Scientist: What surface does this antibody Fv cover on its target, the methionine--tRNA ligase from the Microgenomates group?

The target sequence is: METINFEDFNKIDLRVGEILTAEKIPQTENLLRLVVDFGKLGKKKVITGIFRWYKPEELVGKQAIFVFNLAPKEIRGELSEAMILTAEQADGSYVIIVPQKKSPPGAKVF

The starting heavy and light chains are: VH: QVQLVESGGGLVKPGGSLRLSCAASGFTFSHYDMTWIRQAPGQGLEWVSYIKSVNNPTYYADSVKGRFTISRDNAKNSLFLQMNSLRVEDTAVYYCARRDIDRGLDVWGQGTTVTVSS VL: DIQMTQSPSSLSASVGDRVTITCRASQSIEKSLNWYQQKPGKAPKLLIYAASLLFSGVPSRFSGSGSGTDFTLTISSLQPEDFATYYCQQKFNRPALTFGQGTRLEIK

Predicted complex (target, then binder):
């Protein structure tokens, strides 16, 4: 495992995002399409494979931590513009990372 | 065109080492998890090792833990398998495959043959 | 690890036949099941993912069904190019991507 210097960490823009909509993508096993509010920074579409553990209705209105400045990535023909942070559990499941207290959408995480 | 090409197979004595390489082209390599699968002569497919695209966590089948090391070099579009302390039962064709986030192992190489024999 | 058991281990059939191959998981894997086709001397090819979804370019005569522990691959009208070995694979218990032992489909 390589160490990084502080300048490398500073390249990553982590933000609180609020999930406005969530939909299961048809013809996929686990892909969800999220529209995420970052306040003054606007909205971004995020494609993530967490449907097995998170149903759309439980995600709407929830806040989570995102990598905001990730280069867009095409996933199953849709453009994903940020990435939701997750923690892998011992059983192979993923849990999303959330602010403990409600934050303004777009709040910087460091 | 999307392509994976394995190399580095060969004949080796028990206890020896080999390093397999897999060269990727035609897709953004850094976006995909990568896998090694092996197939012993006349036998079925056996998962060997897996490396994620995000922060590169690595995972191994129990039969190879402590002996095999998977790694990747995204700048060179390359996947590797370092195989140490080789045993006769490691004799197989070794395939690299990319894992689509949703669909599974959608692109495979043609394989490289490893023979472990005294 | 989740064990995957295929049945039958081999099968003889004629062109035009309807062929069914089954796969059983040792515990529920929901719909996290793939099917692969492998011809002698070639790498496997993905046919079906998520138990029932056809991969791009796979002929519609192939279909998959099942959920939980019991899964089926069906070829509705066997063609000469379909004689191969078929493998199921579970994707539920990551990172271990366990395969079934294979079903060899031979010409009768």
């Amino acid at each position: 495992m390589e160490t990084i210097n502080f300048e490398d960490f500073n390249k990553i823009d982590l933000r609180v995002g609020e999930i406005l909509t969530a939909e299961k993508i048809p013809q996929t096993e686990n892909l969800l399409r999220l529209v995420v509010d970052f306040g003054k920074l606007g909205k971004k579409k995020v494609i993530t494979g967490i449907f097995r553990w998170y149903k759309p209705e439980e995600l709407v209105g929830k806040q989570a931590i995102f990598v905001f400045n990730l280069a867009p990535k095409e996933i199953r023909g849709e453009l994903s513009e940020a990435m939701i942070l997750t923690a892998e559990q011992a059983d192979g499941s993923y849990v999303i990372i959330v602010p403990q207290k409600k934050s303004p959408p777009g709040a910087k995480v460091f | 065109q999307v392509q994976l090409v394995e190399s580095g197979g060969g004949l080796v004595k028990p206890g020896g080492s080999l390093r397999l390489s897999c060269a990727a082209s035609g897709f953004t390599f850094s976006h995909y998890d990568m896998t090694w699968i092996r197939q012993a002569p006349g036998q079925g497919l056996e998962w060997v090792s897996y490396i994620k695209s995000v922060n590169n966590p690595t995972y191994y089948a129990d039969s190879v833990k402590g002996r095999f090391t998977i790694s990747r070099d995204n700048a060179k579009n390359s996947l590797f398998l370092q195989m140490n302390s080789l045993r006769v039962e490691d004799t197989a064709v070794y395939y690299c495959a990319r894992r689509d986030i949703d669909r599974g192992l959608d692109v495979w190489g043609q394989g490289t043959t490893v023979t472990v024999s005294s | 690890d989740i064990q995957m058991t295929q049945s039958p281990s081999s099968l003889s059939a004629s062109v035009g036949d309807r062929v069914t191959i089954t796969c059983r998981a040792s515990q529920s894997i929901e719909k996290s099941l793939n099917w692969y086709q492998q011809k002698p001397g070639k790498a496997p090819k993905l046919l079906i993912y998520a138990a029932s979804l056809l991969f791009s370019g796979v002929p519609s005569r192939f279909s998959g069904s099942g959920s939980g522990t019991d899964f089926t691959l069906t070829i509705s009208s066997l063609q000469p190019e379909d004689f191969a070995t078929y493998y199921c694979q579970q994707k539920f218990n990551r990172p271990a991507l366990t395969f079934g032992q294979g079903t060899r489909l031979e010409i009768k």

Colleague: It covers a patch of loops and strands rich in charged side chains. On the target, the loop from Gln27 to Leu31 meets heavy CDR-H3 and the light chain, Arg52 faces the light chain, and Lys73, Arg76, Glu88 and Tyr94 meet the heavy-chain loops. Numbering is sequential along each chain and follows no antibody scheme. All the structures and binding outcomes here are computed predictions, and none comes from an assay.

Scientist: The first step pairs heavy R103W in CDR-H3 with light P95L in CDR-L3. How does it fare?

Colleague: Predicted binding is stronger, and this becomes the parent sequence. Heavy Arg103 holds a positive charge close to target Arg76, whereas tryptophan lies against that arginine without the repulsion. Light Pro95 has no lasting contact, while leucine reaches target Gly92. Target Arg76 also switches its salt bridge from heavy Asp102 to heavy Asp100 and loses a hydrogen bond to light Tyr49. Heavy Lys52 gains a salt bridge to target Glu88, and heavy Ile101 meets target Ile75. Relief of repulsion is a plausible contributor, but neither change can be credited alone.

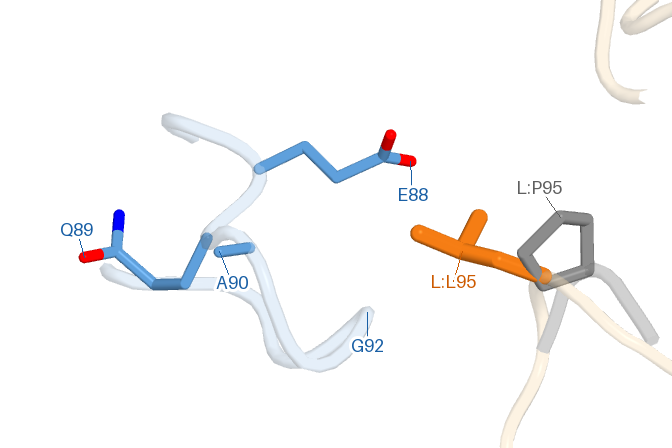
Light P95L is shown with target Glu88, Gln89, Ala90 and Gly92, with the old side chain gray, the new one orange and the target residues blue. Dashes in these pictures mark polar contacts in a single prediction; the text goes by what most predictions agree on, which may be fewer bonds.

Scientist: What about heavy D100Q in CDR-H3 with light F92M in CDR-L3?

Colleague: That pair comes out far behind in the prediction, so the parent sequence stays. Neutral glutamine gives up the salt bridge from heavy Asp100 to target Arg76. Methionine still rests against target Arg52, but the hydrogen bond made by the backbone of light Phe92 is gone. Contacts elsewhere with target Glu88, Ile75 and Thr28 also disappear. The hold on both arginines loosens at once, so either change could be responsible.

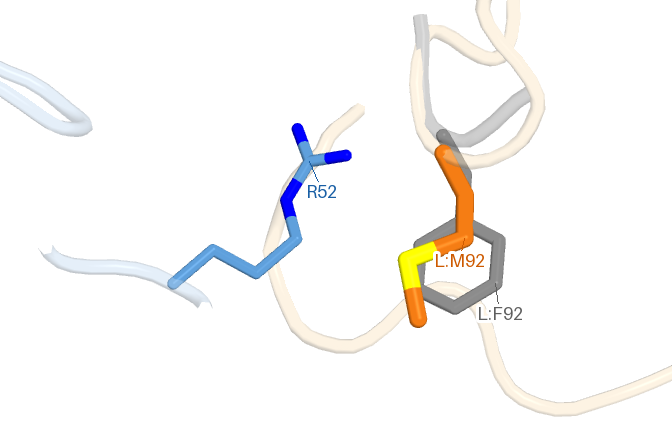
Light F92M is shown beside target Arg52.

Scientist: The next step combines light Y49N in the framework with light L95R. What happens?

Colleague: Predicted binding is weaker, and neither change is kept. Light Tyr49 lies against target Gln27 and hydrogen-bonds to its backbone, while the shorter asparagine only grazes target Glu29. Light Arg95 trades leucine's contact with target Gly92 for a salt bridge to Glu88 and hydrogen bonds to the backbone of Gln89 and Ala90. However, heavy Lys52 and light Arg94 both lose their salt bridges to that glutamate, so the new arginine may simply displace existing partners.

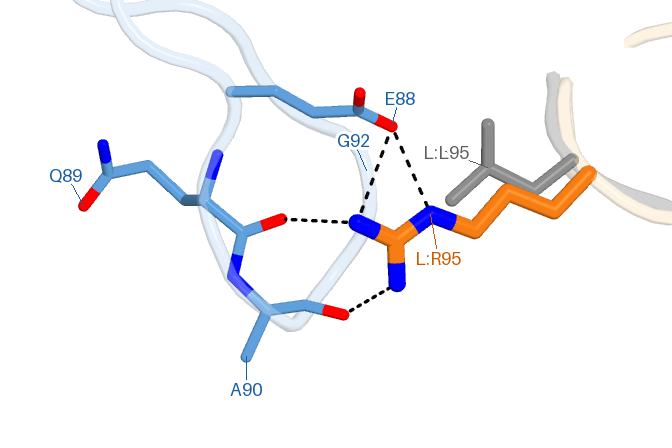
Light L95R is shown with target Glu88, Gln89, Ala90 and Gly92.

Scientist: And light S32V alone, in CDR-L1?

Colleague: It is predicted to be neutral, and the parent sequence keeps serine. The serine hydrogen-bonds to target Glu29. Valine has no hydroxyl and instead sits against target Glu29 and Arg52, while light Arg94 gains contact with target Gly92. The added packing may roughly repay the lost bond.

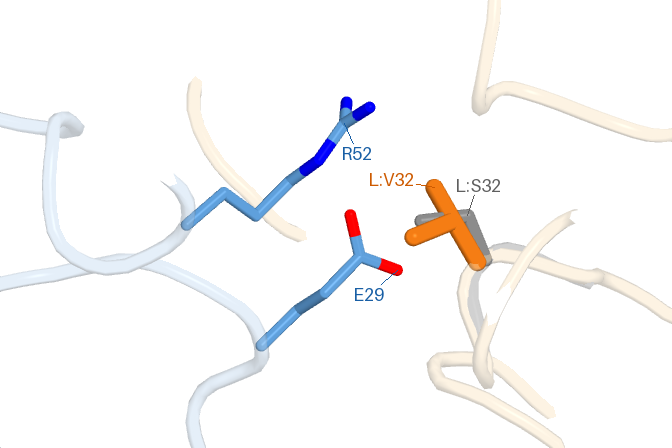
Light S32V is shown with target Glu29 and Arg52.

Scientist: What does light F92Y do?

Colleague: Predicted binding is about the same, so phenylalanine stays. Tyrosine preserves both the packing and the backbone hydrogen bond with target Arg52, as might be expected of so similar a ring. Its hydroxyl brings no evident gain, and light Arg94 loses its salt bridge to target Glu88.

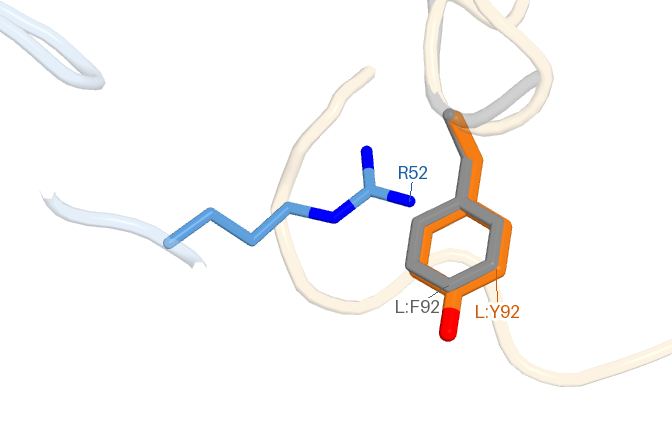
Light F92Y is shown next to target Arg52.

Scientist: How about heavy L105P, in CDR-H3?

Colleague: It comes out ahead in the prediction and joins the parent sequence. The contacts do not explain why. Neither leucine nor proline steadily touches the target, and the design loses the heavy Lys52 bridge to target Glu88, along with packing against target Ile75 and Thr28. Proline restricts the backbone, so it might favor a useful loop shape, but that is conjecture.

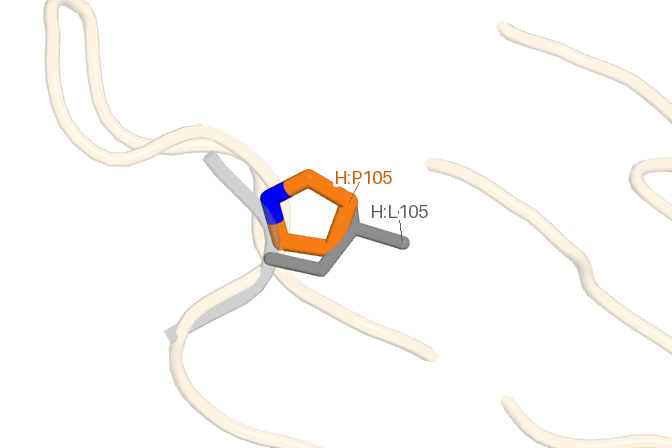
Heavy L105P is shown with no target residue near enough to be drawn.

Scientist: What follows from light N93S, in CDR-L3?

Colleague: The change is predicted to be deleterious and is dropped. Light Asn93 only brushes target Asp91, and serine makes no lasting contact. So faint an interaction hardly accounts for the result, and asparagine may matter more for the shape of its own loop.

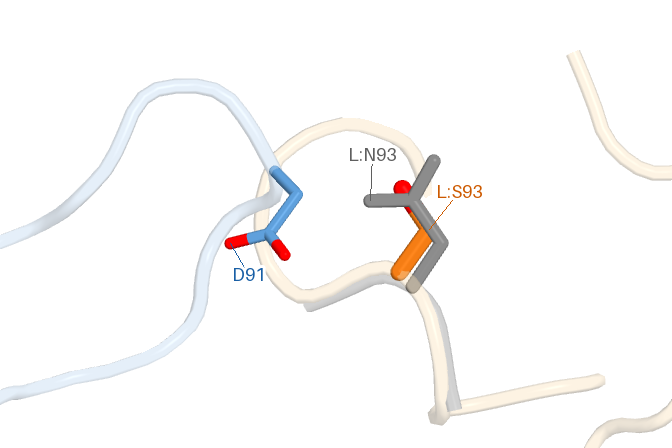
Light N93S is shown with target Asp91.

Scientist: Now take heavy W103E together with light L95P. Where does that land?

Colleague: Far behind in the prediction, leaving the parent sequence as it is. Glutamate keeps tryptophan's contact with target Arg76 and adds a salt bridge, while the restored proline loses target Gly92. Heavy Asp102 and light Tyr49 regain their bonds to target Arg76, and light Glu30 bridges to target Arg52. More charge pairs therefore do not guarantee stronger predicted binding. Burying a charge costs it favorable contact with water, and the broad tryptophan ring, the leucine or both may be worth more.

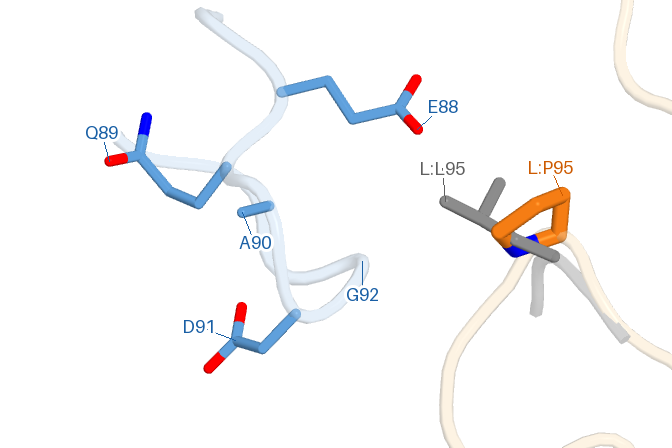
Light L95P is shown with target Glu88, Gln89, Ala90, Asp91 and Gly92.

Scientist: What about light S32K with light L53P, which is in CDR-L2?

Colleague: Predicted binding is much weaker, and both are discarded. Lysine replaces serine's hydrogen bond to target Glu29 with a salt bridge, bonds to target Asn30 and lies against Glu29 and Arg52. Proline, though, loses leucine's contact with target Gln27, and light Tyr49 loses its bond to that residue's backbone. Heavy Asp102 gains a bond to target Asn30 but leaves Leu31 and sits near the like charge of Glu29. Together the changes seem to disturb the fit around this target loop.

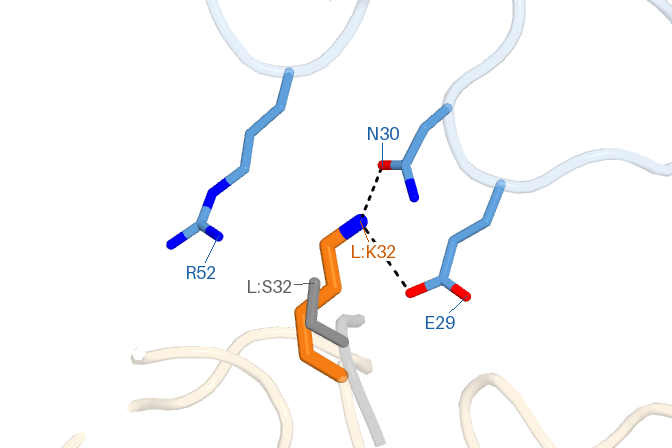
Light S32K is shown with target Glu29, Asn30 and Arg52.

Scientist: The next step is heavy H31W, in CDR-H1. How does it compare?

Colleague: It is predicted to be beneficial and enters the parent sequence. Heavy His31 rests against target Lys73 and hydrogen-bonds to it through the backbone. Tryptophan keeps both interactions and extends onto target Glu74. The larger ring probably helps by covering more of this strand without sacrificing the existing bond.

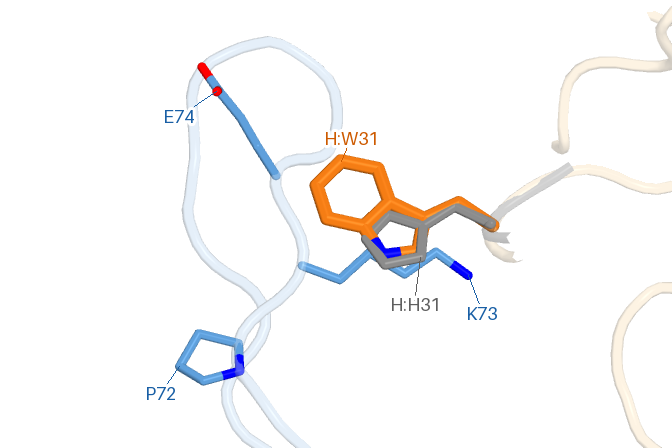
Heavy H31W is shown with target Pro72, Lys73 and Glu74.

Scientist: And heavy Y59L in CDR-H2, combined with light F92L?

Colleague: The pair is predicted to be strongly deleterious and is not carried forward. Heavy Tyr59 lies against target Glu88 and hydrogen-bonds to it, and leucine does neither. Light Leu92 still touches target Arg52 but lacks the backbone hydrogen bond, just as methionine does, although light Ser32 gains a bond to that arginine. Two aromatic rings go together here, so their separate costs are unknown.

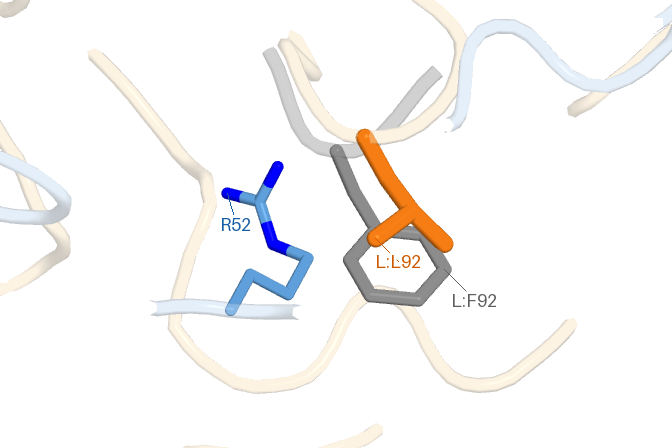
Light F92L is shown beside target Arg52.

Scientist: What does light E30D do in CDR-L1?

Colleague: It comes out level in the prediction, and glutamate stays. Light Glu30 forms a salt bridge with target Arg52 in the starting design, but in the current parent sequence it hardly reaches that residue. The shorter aspartate makes no steady contact, and there is apparently little to lose.

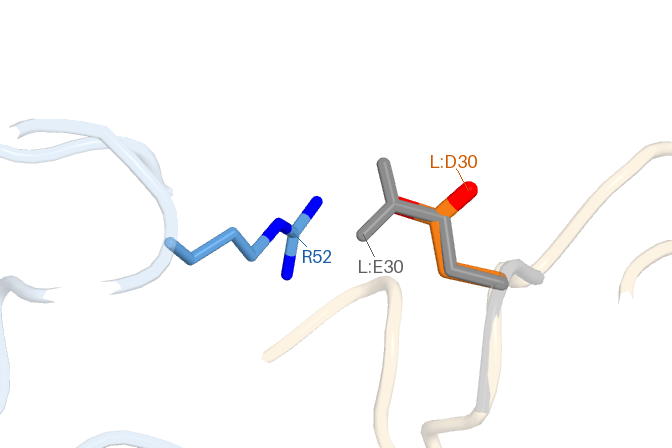
Light E30D is shown with target Arg52.

Scientist: How does heavy D102N in CDR-H3 fare alongside light F92W?

Colleague: Predicted binding is far weaker, so the parent sequence stands. Heavy Asp102 nestles against target Thr28, Glu29 and Leu31 and hydrogen-bonds to the backbone of Glu29 and Asn30. Asparagine loses the Asn30 bond and the packing against Glu29. Light Trp92 retains phenylalanine's interactions with target Arg52. Elsewhere, heavy Trp31 slips off target Glu74 and heavy Lys52 regains its bridge to target Glu88. The contacts cast more suspicion on the asparagine, but the bulk of light Trp92 cannot be excluded.

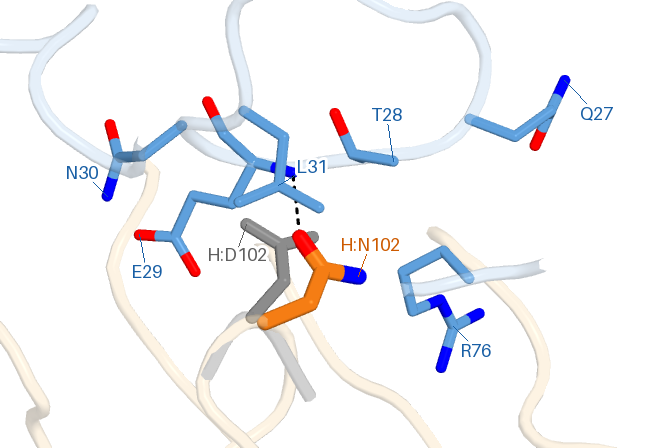
Heavy D102N is shown with target Gln27 through Leu31 and Arg76.

Scientist: What happens with light S32N?

Colleague: It comes out behind in the prediction and is set aside. Serine's hydrogen bond to target Glu29 gives way to glancing contacts with target Glu29, Asn30 and Arg52. The backbone of light Ala50 gains a bond to target Glu29, and heavy Lys52 bridges to target Glu88, but these evidently fall short. Unlike valine, asparagine seems to surrender the hydrogen bond without close packing in return.

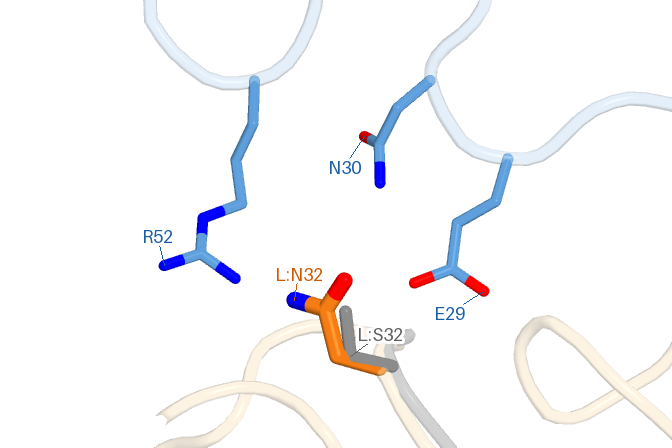
Light S32N is shown with target Glu29, Asn30 and Arg52.

Scientist: And heavy D102S by itself?

Colleague: Predicted binding is much weaker, and aspartate is retained. This variant cannot be placed reliably on the target, so its contacts are unknown. A reasonable inference is that the target backbone at Glu29 and Asn30 suits a carboxylate, whose two oxygens both accept hydrogen bonds. Neither serine nor asparagine reproduces that group.

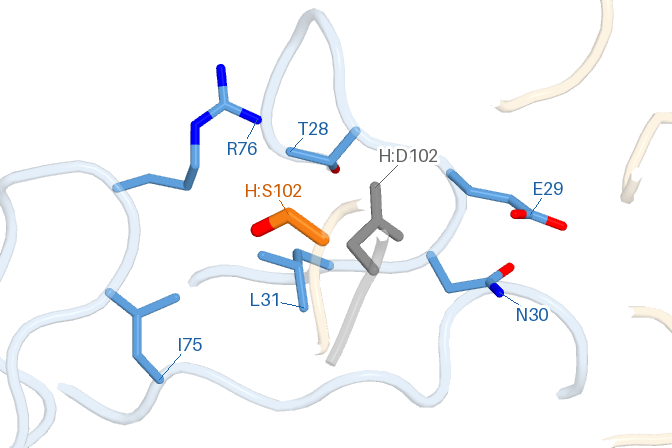
Heavy D102S is shown with target Thr28 through Leu31, Ile75 and Arg76.

Scientist: Which design is best overall?

Colleague: The one carrying heavy H31W, R103W and L105P with light P95L. It comes out far ahead of the start in the prediction, and its interface is modelled with confidence.

Its sequences are: VH: QVQLVESGGGLVKPGGSLRLSCAASGFTFSWYDMTWIRQAPGQGLEWVSYIKSVNNPTYYADSVKGRFTISRDNAKNSLFLQMNSLRVEDTAVYYCARRDIDWGPDVWGQGTTVTVSS VL: DIQMTQSPSSLSASVGDRVTITCRASQSIEKSLNWYQQKPGKAPKLLIYAASLLFSGVPSRFSGSGSGTDFTLTISSLQPEDFATYYCQQKFNRLALTFGQGTRLEIK

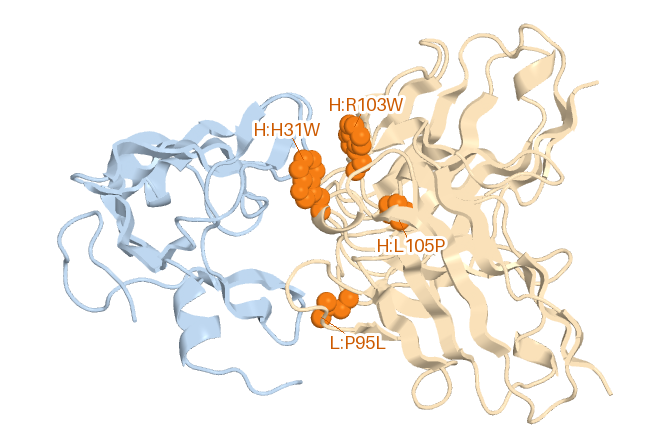
The whole final complex is shown with the target pale blue, the binder pale orange and the side chains that differ from the start as orange spheres.

Scientist: So what does this target want from a binder?

Colleague: The predictions favor aspartate at heavy 102, fitted against the backbone of target Glu29 and Asn30. Around it, heavy Ile101 covers target Leu31, light Lys91 pairs with target Glu29, and light Tyr49 and Leu53 hold target Gln27. Single changes also support tryptophan at heavy 31, proline at heavy 105, asparagine at light 93 and a small side chain, serine or valine, at light 32.

With less certainty, because the evidence comes mostly from paired changes, they favor meeting each target arginine with an aromatic ring: heavy Trp103 at Arg76, with heavy Asp100 supplying the opposite charge, and phenylalanine or tyrosine at light 92 for Arg52. Heavy Tyr59 and light Arg94 engage target Glu88, while light Leu95 covers target Gly92.

The predictions argue against replacing heavy Asp102 or putting asparagine at light 32. They also disfavor the combinations that strip aromatic rings from the interface or put lysine at light 32 with proline at light 53, even when new salt bridges appear in exchange.